# Designing a nanobody against an ester cyclase

The target is an ester cyclase from Nitrososphaerota, possibly a single domain of it.

Target sequence: MSQVETNKAVIQRYFEAYNTKNETIFDEIIAPDYIDHGQTAFMGSPGRGVTGAKNDLKNSLDKFDELNHVVEAMIASPAHPDLVGAYWRGSLRPKSTSDTHQSNEKINLSGVSIYRIQNGKMVETWNVIDFPVKQT

Starting nanobody (both chains are numbered sequentially, without an antibody scheme): QVQLVETGGGLVQPGGSLRLSCTASGFQFRYFDMTWYRQAPGKQRELVAVINSNDGSTNYTDSVRGRFTISRDNTKNMVYLQMNSLKPEDTAVYYCNVFNSASWGQGTQVTVSS

Predicted complex (target, then binder):
């Protein structure tokens, strides 16, 4: 399996962790010095390492009953074998609570991400997220 | 559509205060972290402050820590930036944003000068 194929498989497992609500996948695929750049890293929240990735998933699971992500495309180059670009779509269902009457509407979003993979582990990610029109 | 409308900017002397407001619509506001960015002329847009949607925890870039306070009101879909002890270096257009979103408002100009 080529390095590009291996790196793409790491990214699919990353989304599998969200889609199946399984943080233990991160023990296999997240580097100790992993950084999820931008807003997450800026929070001082756990955008670092395996603990960081697990806490990000836990924060999502505190808010959403359903996490469905589909990777629509991945682009890589042998000239930059540690980088993979991905376009993905997500569908999130907020948890139903007595305190939030608007929480049941599905949230649809998409994004473009760049991942750096080293030695079969995710070391960095950058994301830009597009929130499309509200679904009725 | 995500819509973000920033208000509250203006001209102020060094040491002064301003409170910025951001009205957000077109998404389920309470579930997403909100941020303030700023962009000075000729510079890249930079993160200033963030507020977590889960527990309301906050963080700030070092140059504003102790002077700026981000807050949110989930009942009004608003995020605020209280800016105290303003310096000329704080002169910029200020933007709010939702969780790494590609959607931006027009921003609000803050000018700090003698």
């Amino acid at each position: 399996m080529s390095q590009v194929e291996t790196n793409k498989a790491v990214i699919q497992r990353y989304f599998e962790a969200y889609n199946t609500k399984n943080e233990t996948i991160f023990d296999e695929i997240i580097a100790p010095d992993y950084i999820d750049h931008g807003q997450t890293a800026f929070m001082g929240s756990p955008g670092r390492g395996v603990t960081g990735a697990k806490n990000d998933l836990k924060n999502s699971l505190d808010k959403f009953d359903e996490l469905n992500h589909v990777v629509e495309a991945m682009i890589a180059s042998p000239a930059h074998p540690d980088l993979v670009g991905a376009y993905w779509r997500g569908s999130l269902r907020p948890k139903s609570t007595s305190d939030t009457h608007q929480s049941n509407e599905k949230i649809n979003l998409s994004g473009v991400s760049i991942y750096r993979i080293q030695n079969g582990k995710m070391v960095e990610t950058w994301n830009v997220i597009d929130f499309p029109v509200k679904q009725t | 559509q995500v819509q973000l409308v920033e208000t509250g900017g203006g001209l102020v002397q060094p040491g002064g205060s301003l409170r910025l407001s951001c009205t957000a619509s077109g998404f389920q506001f309470r579930y997403f972290d909100m941020t303030w960015y700023r962009q000075a002329p000729g510079k890249q847009r930079e993160l200033v402050a963030v507020i977590n949607s889960n527990d309301g925890s906050t963080n700030y870039t070092d140059s504003v820590r102790g002077r700026f306070t981000i807050s949110r009101d989930n009942t009004k879909n608003m995020v605020y930036l209280q800016m105290n002890s303003l310096k000329p270096e704080d002169t910029a257009v200020y933007y709010c944003n939702v969780f790494n979103s590609a959607s931006w408002g027009q921003g609000t100009q803050v000018t700090v000068s003698s």

All structures and outcomes here are model predictions, and none has been tested experimentally.

## 1. G26D

Predicted binding to the target improves after G26D. In the binder's CDR1, glycine only grazes target K134, whereas aspartate packs against it. An acid beside a lysine is plausibly favorable, although no salt bridge appears.

Elsewhere, binder V2 gains a backbone-to-backbone hydrogen bond with target F131, and binder T35 a hydrogen bond to target Q39. Binder Q1 and Q28 leave target V133 and I107, respectively, so the benefit may involve a wider resettling. G26D is carried forward.

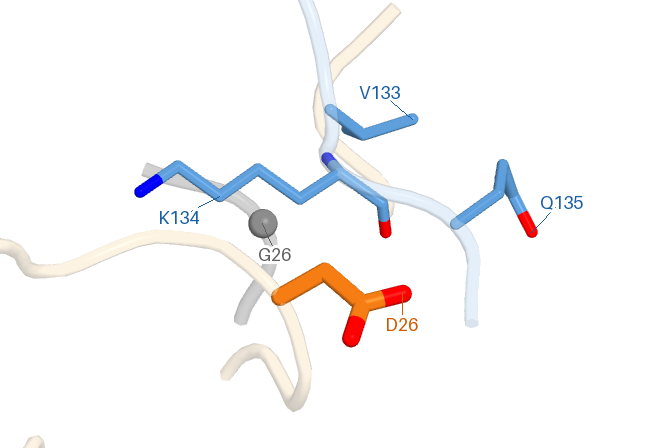
G26D beside target V133, K134 and Q135, with the old side chain in gray, the new one in orange and target residues in blue. Only one of the repeated predictions is pictured each time, with dashes for its possible hydrogen bonds; only those that persist from model to model count as bonds in the text.

## 2. S101I

The S101I form is predicted to perform far worse than the best design so far. Serine and isoleucine both pack on target F131 from this CDR3 position, so the added hydrocarbon finds no new partner. Binder Y31 reaches target I107, but binder F32 loses it, and the hydrogen bonds from binder V2 and T35 disappear. A bulky, branched side chain may disturb how the loop sits. Serine stays.

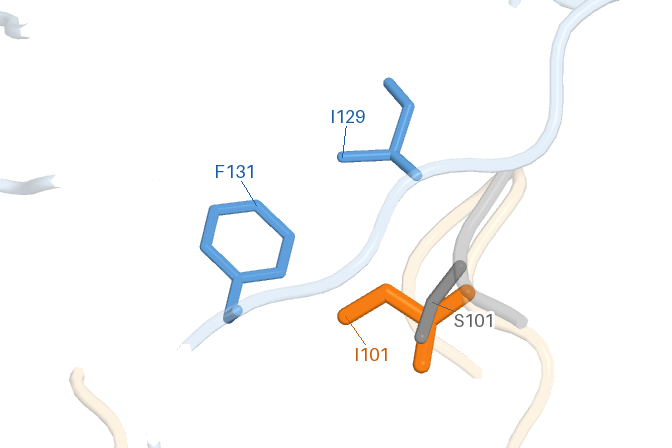
S101I with target I129 and F131.

## 3. F27M

With F27M, the modelled complex seems about as tightly bound as the best design so far. Methionine takes over this CDR1 residue's packing on target F131, and binder Y31 picks up target I107. A flexible hydrophobic chain apparently serves as well as a ring here, but with no clear gain the change is not kept.

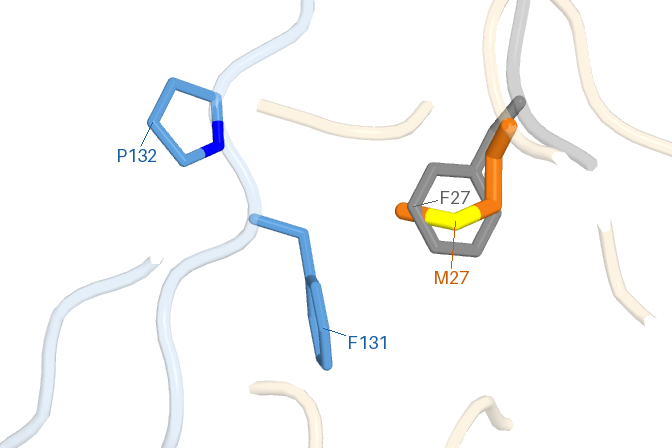
F27M with target F131 and P132.

## 4. N97Y/S101G

Here N97Y/S101G lowers predicted binding. Both changes lie in CDR3. N97 only brushes target Q39, and tyrosine finds no steady partner. Glycine at 101 trades packing on target F131 for glancing contact with it and with target V128 and I129.

Binder Y31, F32 and F99 gain target I107, L109 and G38, respectively, while F99 leaves target I129 and binder T35 loses its hydrogen bond. Either change could be responsible, and neither is kept.

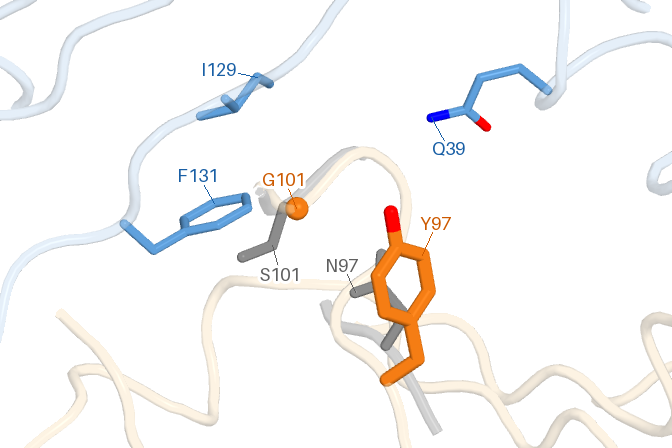
N97Y/S101G with target Q39, I129 and F131.

## 5. F32A

Predicted binding falls sharply after F32A. This CDR1 phenylalanine packs among target F64, I107 and F131, a hydrophobic cluster well suited to an aromatic ring. With alanine, the binder has no reliably placed pose, so there are no new contacts to interpret. The likely reading is that a methyl group cannot fill the space left by an anchoring ring. F32 stays.

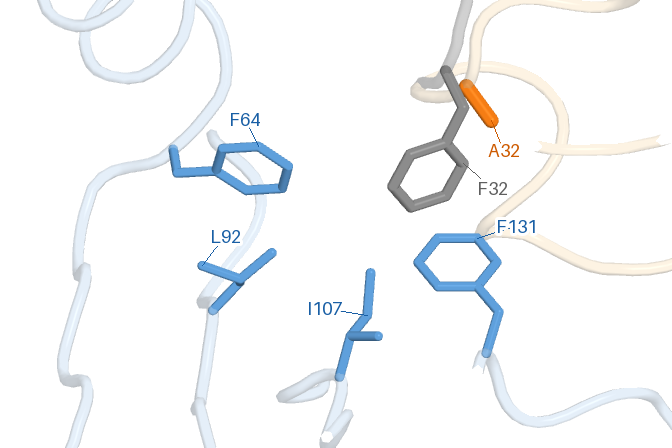
F32A with target F64, L92, I107 and F131.

## 6. Y31F

Against the target, the Y31F form is predicted to perform on a par with the best design so far. This CDR1 residue keeps its backbone hydrogen bond to target K63 and its packing on target F64 and P94, and adds target I107. The hydroxyl therefore looks dispensable, with the ring and backbone doing the work. The design retains tyrosine.

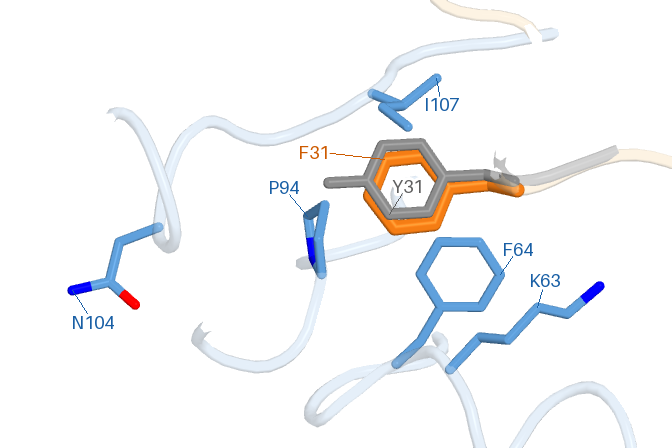
Y31F with target K63, F64, P94, N104 and I107.

## 7. N54H

With N54H, the modelled complex seems more loosely bound. In CDR2, asparagine hydrogen-bonds to the backbone of target N59 and packs on that residue and K63, both helical. Histidine still touches target N59, but packs on and hydrogen-bonds to target D62 instead of making the backbone bond and K63 contact. Binder T35 also loses its bond to target Q39. The new hydrogen bond seems a poor exchange for the old one, and N54 stays.

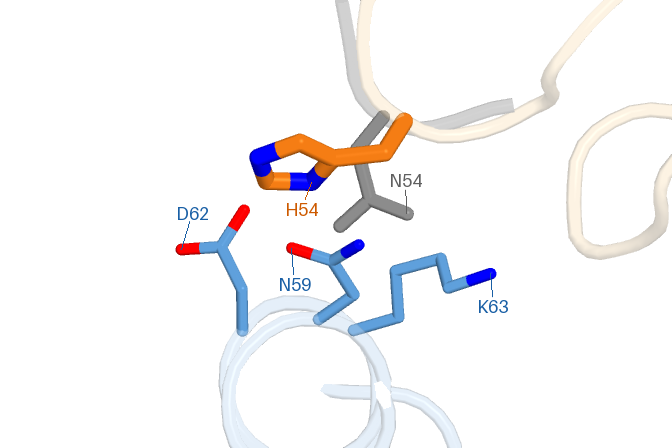
N54H with target N59, D62 and K63.

## 8. N97G

Here N97G lowers predicted binding by a wide margin. Asparagine hardly reaches target Q39 and glycine has no steady contact, so direct interactions explain little. The losses are in the framework and near the end of CDR1: binder T61 leaves target F42, and binder T35 leaves Q39 altogether, although binder F99 gains target G38. N97 may support the shape of CDR3 from its base, a role that flexible glycine would fill poorly. The change is dropped.

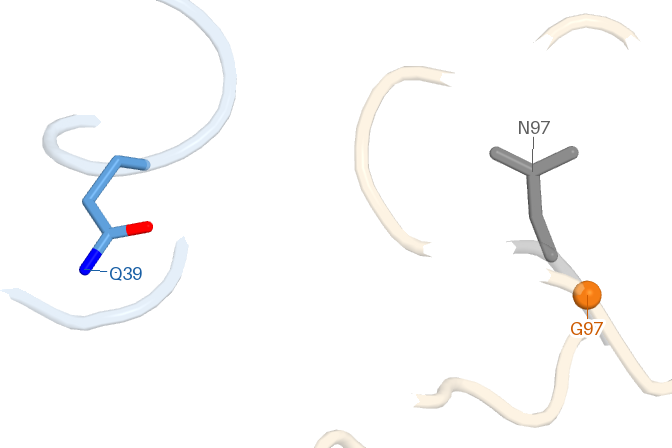
N97G with target Q39.

## 9. N54Y/N100T

Predicted binding is greatly reduced after N54Y/N100T. Tyrosine at 54 packs on target D62 and K63 but gives up target N59, including the backbone hydrogen bond. In CDR3, threonine at 100 keeps the main-chain pairing with target I129 and adds a hydrogen bond to the backbone of target N127, but no longer packs on I129.

Binder Q28 regains target I107, while binder F27 loses target F131 and binder T35 its hydrogen bond. The loss at 54 echoes N54H, though the pair's effects cannot be separated. Neither change is kept.

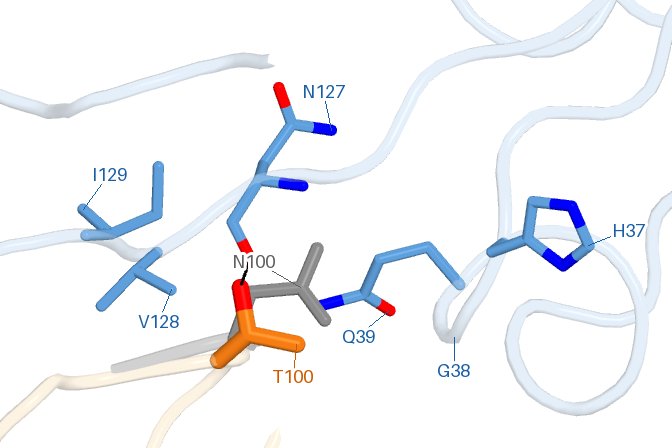
N100T with target H37, G38, Q39, N127, V128 and I129.

## 10. F32L

The F32L form is predicted to perform far worse than the best design so far. As with alanine, the binder has no dependable pose. Leucine is hydrophobic and fairly large, so the cluster of target F64, I107 and F131 seems to need more than hydrophobicity, probably the reach and flat face of a ring. Phenylalanine is retained.

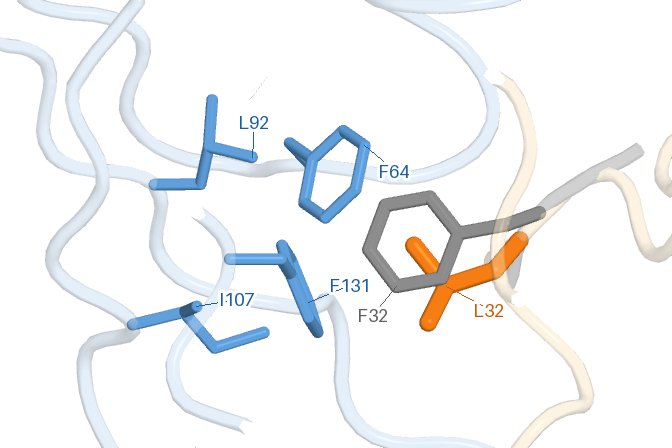
F32L with target F64, L92, I107 and F131.

## 11. N54V

With N54V, the modelled complex seems less tightly bound. Valine packs on target K63, but its side chain cannot hydrogen-bond, and contact with target N59 disappears. The binder's own N59 also comes off target M43. Histidine, tyrosine and valine all lose the bond to the target N59 backbone, which suggests that asparagine's short amide is what fits here. It stays.

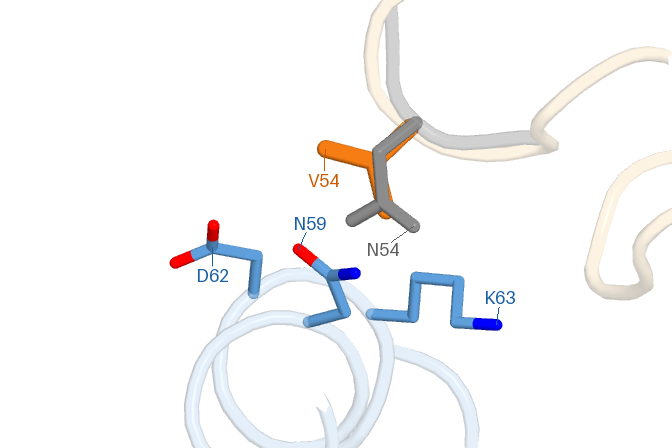
N54V with target N59, D62 and K63.

## 12. S101L

Here S101L lowers predicted binding, though less severely than S101I. Leucine packs on target F131 as serine does, but binder V98 loses its packing on that residue and binder V2 its backbone bond to it. Extra bulk may again displace neighbors around F131, with isoleucine's branching next to the backbone perhaps harder to accommodate. The change is dropped.

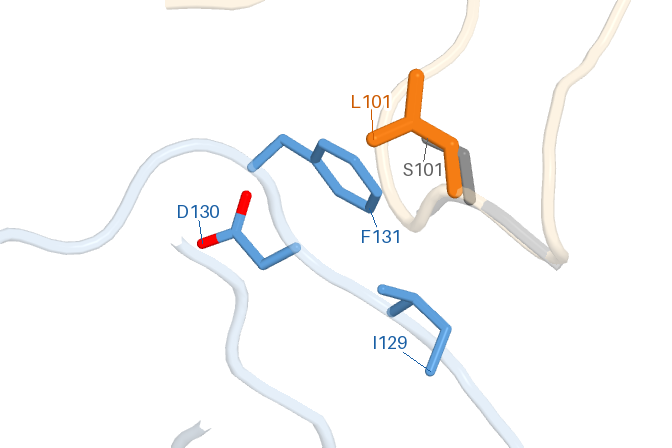
S101L with target I129, D130 and F131.

## 13. S101D

Predicted binding is reduced after S101D. Aspartate keeps the packing on target F131 and adds a hydrogen bond to its backbone, but it also brings a negative charge close to target D130. Repulsion plausibly outweighs the new bond. Small, neutral serine remains in place.

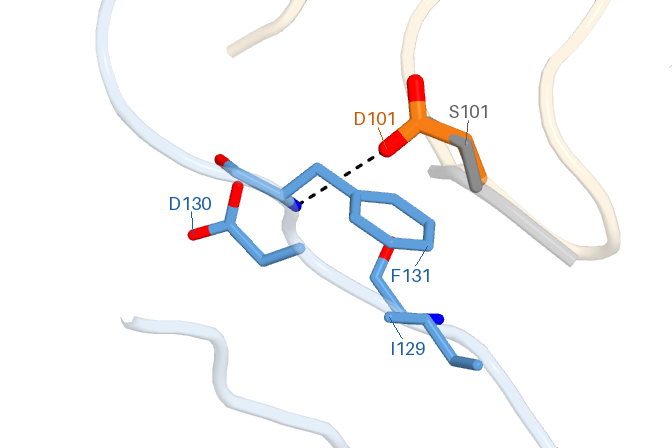
S101D with target I129, D130 and F131.

## 14. F27Y/F99Y

Against the target, the F27Y/F99Y form is predicted to roughly match the best design so far. Each ring gains a hydroxyl and keeps its packing partner: target F131 for position 27, and target I129 for position 99 in CDR3. Neither hydroxyl makes a hydrogen bond to the target, and the backbone bond from 99 to target Q39 goes without an evident net cost. The pair is not carried forward.

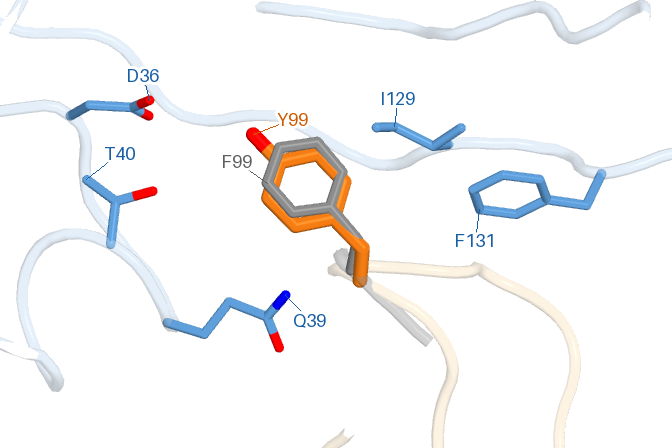
F99Y with target D36, Q39, T40, I129 and F131.

## 15. S101Q/A102R

With S101Q/A102R, the modelled complex seems much more loosely bound. Glutamine still packs on target F131. Arginine packs on target V128, but position 102 loses its main-chain pairing with target I129, which ties CDR3 to a target strand.

Binder V2 and T35 lose their hydrogen bonds, and binder N54 switches from the backbone of target N59 to its side chain. New packing by binder Y31 on target I107 and binder F99 on target G38 does not compensate. Long side chains may crowd this stretch of CDR3, though neither change can be singled out. Both are dropped.

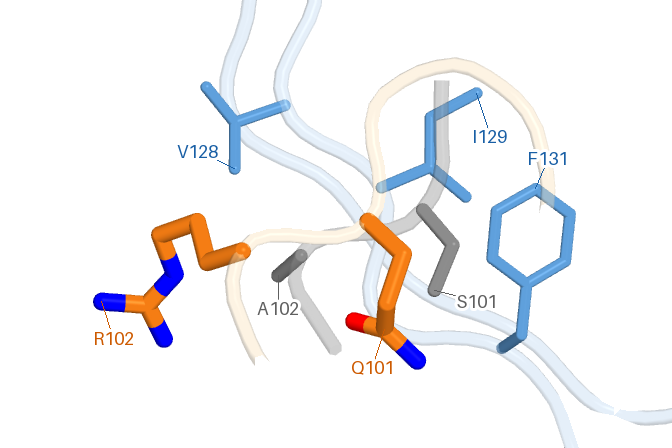
S101Q/A102R with target V128, I129 and F131.

## 16. V98I/F99A

Here V98I/F99A raises predicted binding. In CDR3, the slightly larger isoleucine keeps valine's packing on target F131. Alanine at 99 gives up the packing on target I129 and the backbone bond to target Q39, and settles against F131 instead. Binder T35 loses Q39 entirely, so its hydrogen bond is evidently not essential.

Removing the ring may let the loop fit more closely around F131, or isoleucine may fill the space better. The contacts do not settle which, and both changes are carried forward.

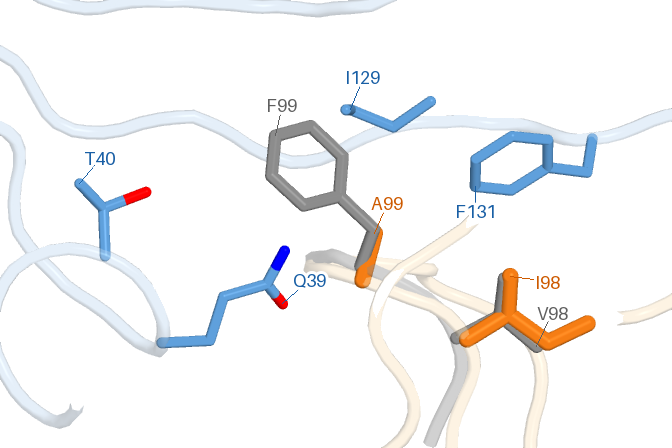
V98I/F99A with target Q39, T40, I129 and F131.

## 17. S53N

Predicted binding after S53N is lower than for the best design so far, which now includes V98I/F99A. This CDR2 serine hydrogen-bonds to target K63, whereas asparagine only skims it. Neighboring binder N54 also loses its packing on K63 and shifts its hydrogen bond from the backbone of target N59 to the side chain. The larger residue seems to upset both positions, so serine stays.

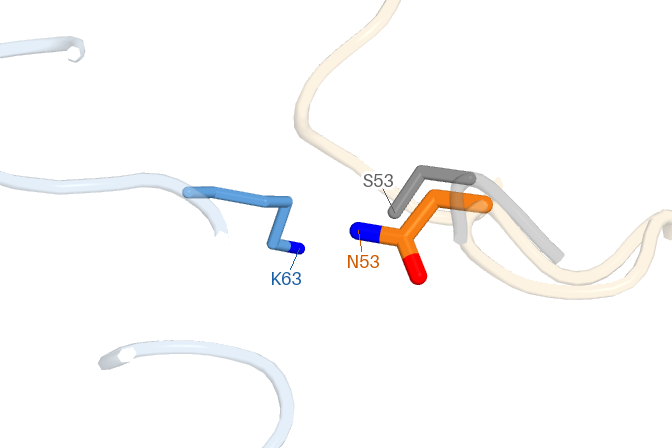
S53N with target K63.

## The resulting design

The best design overall is G26D/V98I/F99A: QVQLVETGGGLVQPGGSLRLSCTASDFQFRYFDMTWYRQAPGKQRELVAVINSNDGSTNYTDSVRGRFTISRDNTKNMVYLQMNSLKPEDTAVYYCNIANSASWGQGTQVTVSS

It is predicted to bind far better than the starting nanobody, with moderate confidence in the modelled interface. In this model, binder D26 packs on target V133 rather than K134, and the V2 backbone bond is absent, so those early contacts should not be overinterpreted. Binder F32 lies against target L92, I107 and F131.

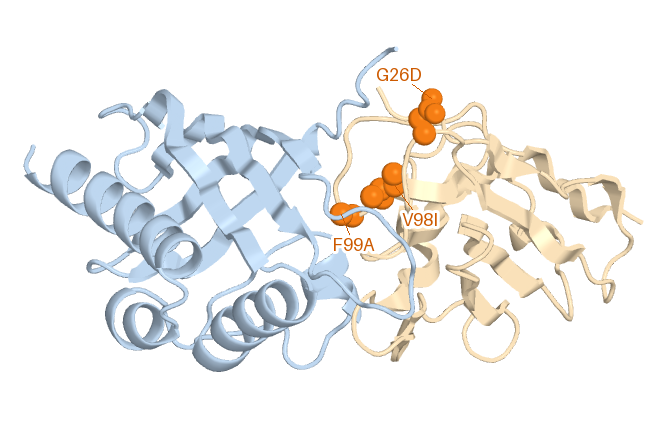
The whole final complex, with the target in pale blue, the binder in pale orange and the side chains that differ from the start as orange spheres.

## What the predictions favor against this target

The predictions favor a binder that surrounds target F131, here with F27, F32, I98, A99 and S101. Binder position 32 wants phenylalanine, while 27 tolerates methionine and probably tyrosine. Either phenylalanine or tyrosine serves at 31, against target F64 and P94. Aspartate is preferred to glycine at 26, and I98 with A99 is favored as a pair.

In CDR3, binder N100 and A102 should keep their backbone pairing with target I129. Position 101 does best with serine: avoid bulk there, and avoid negative charge near target D130. N97 is worth keeping despite its slight contact, and glycine there is especially costly.

In CDR2, the models favor short polar side chains, with S53 bonding to target K63 and N54 to the target N59 backbone. Binder L47, V50, N59 and T61 cover the helical patch around target F42 and M43, though none was varied. Throughout, an added contact seldom pays if it disturbs the backbone bonds or the packing around target F131.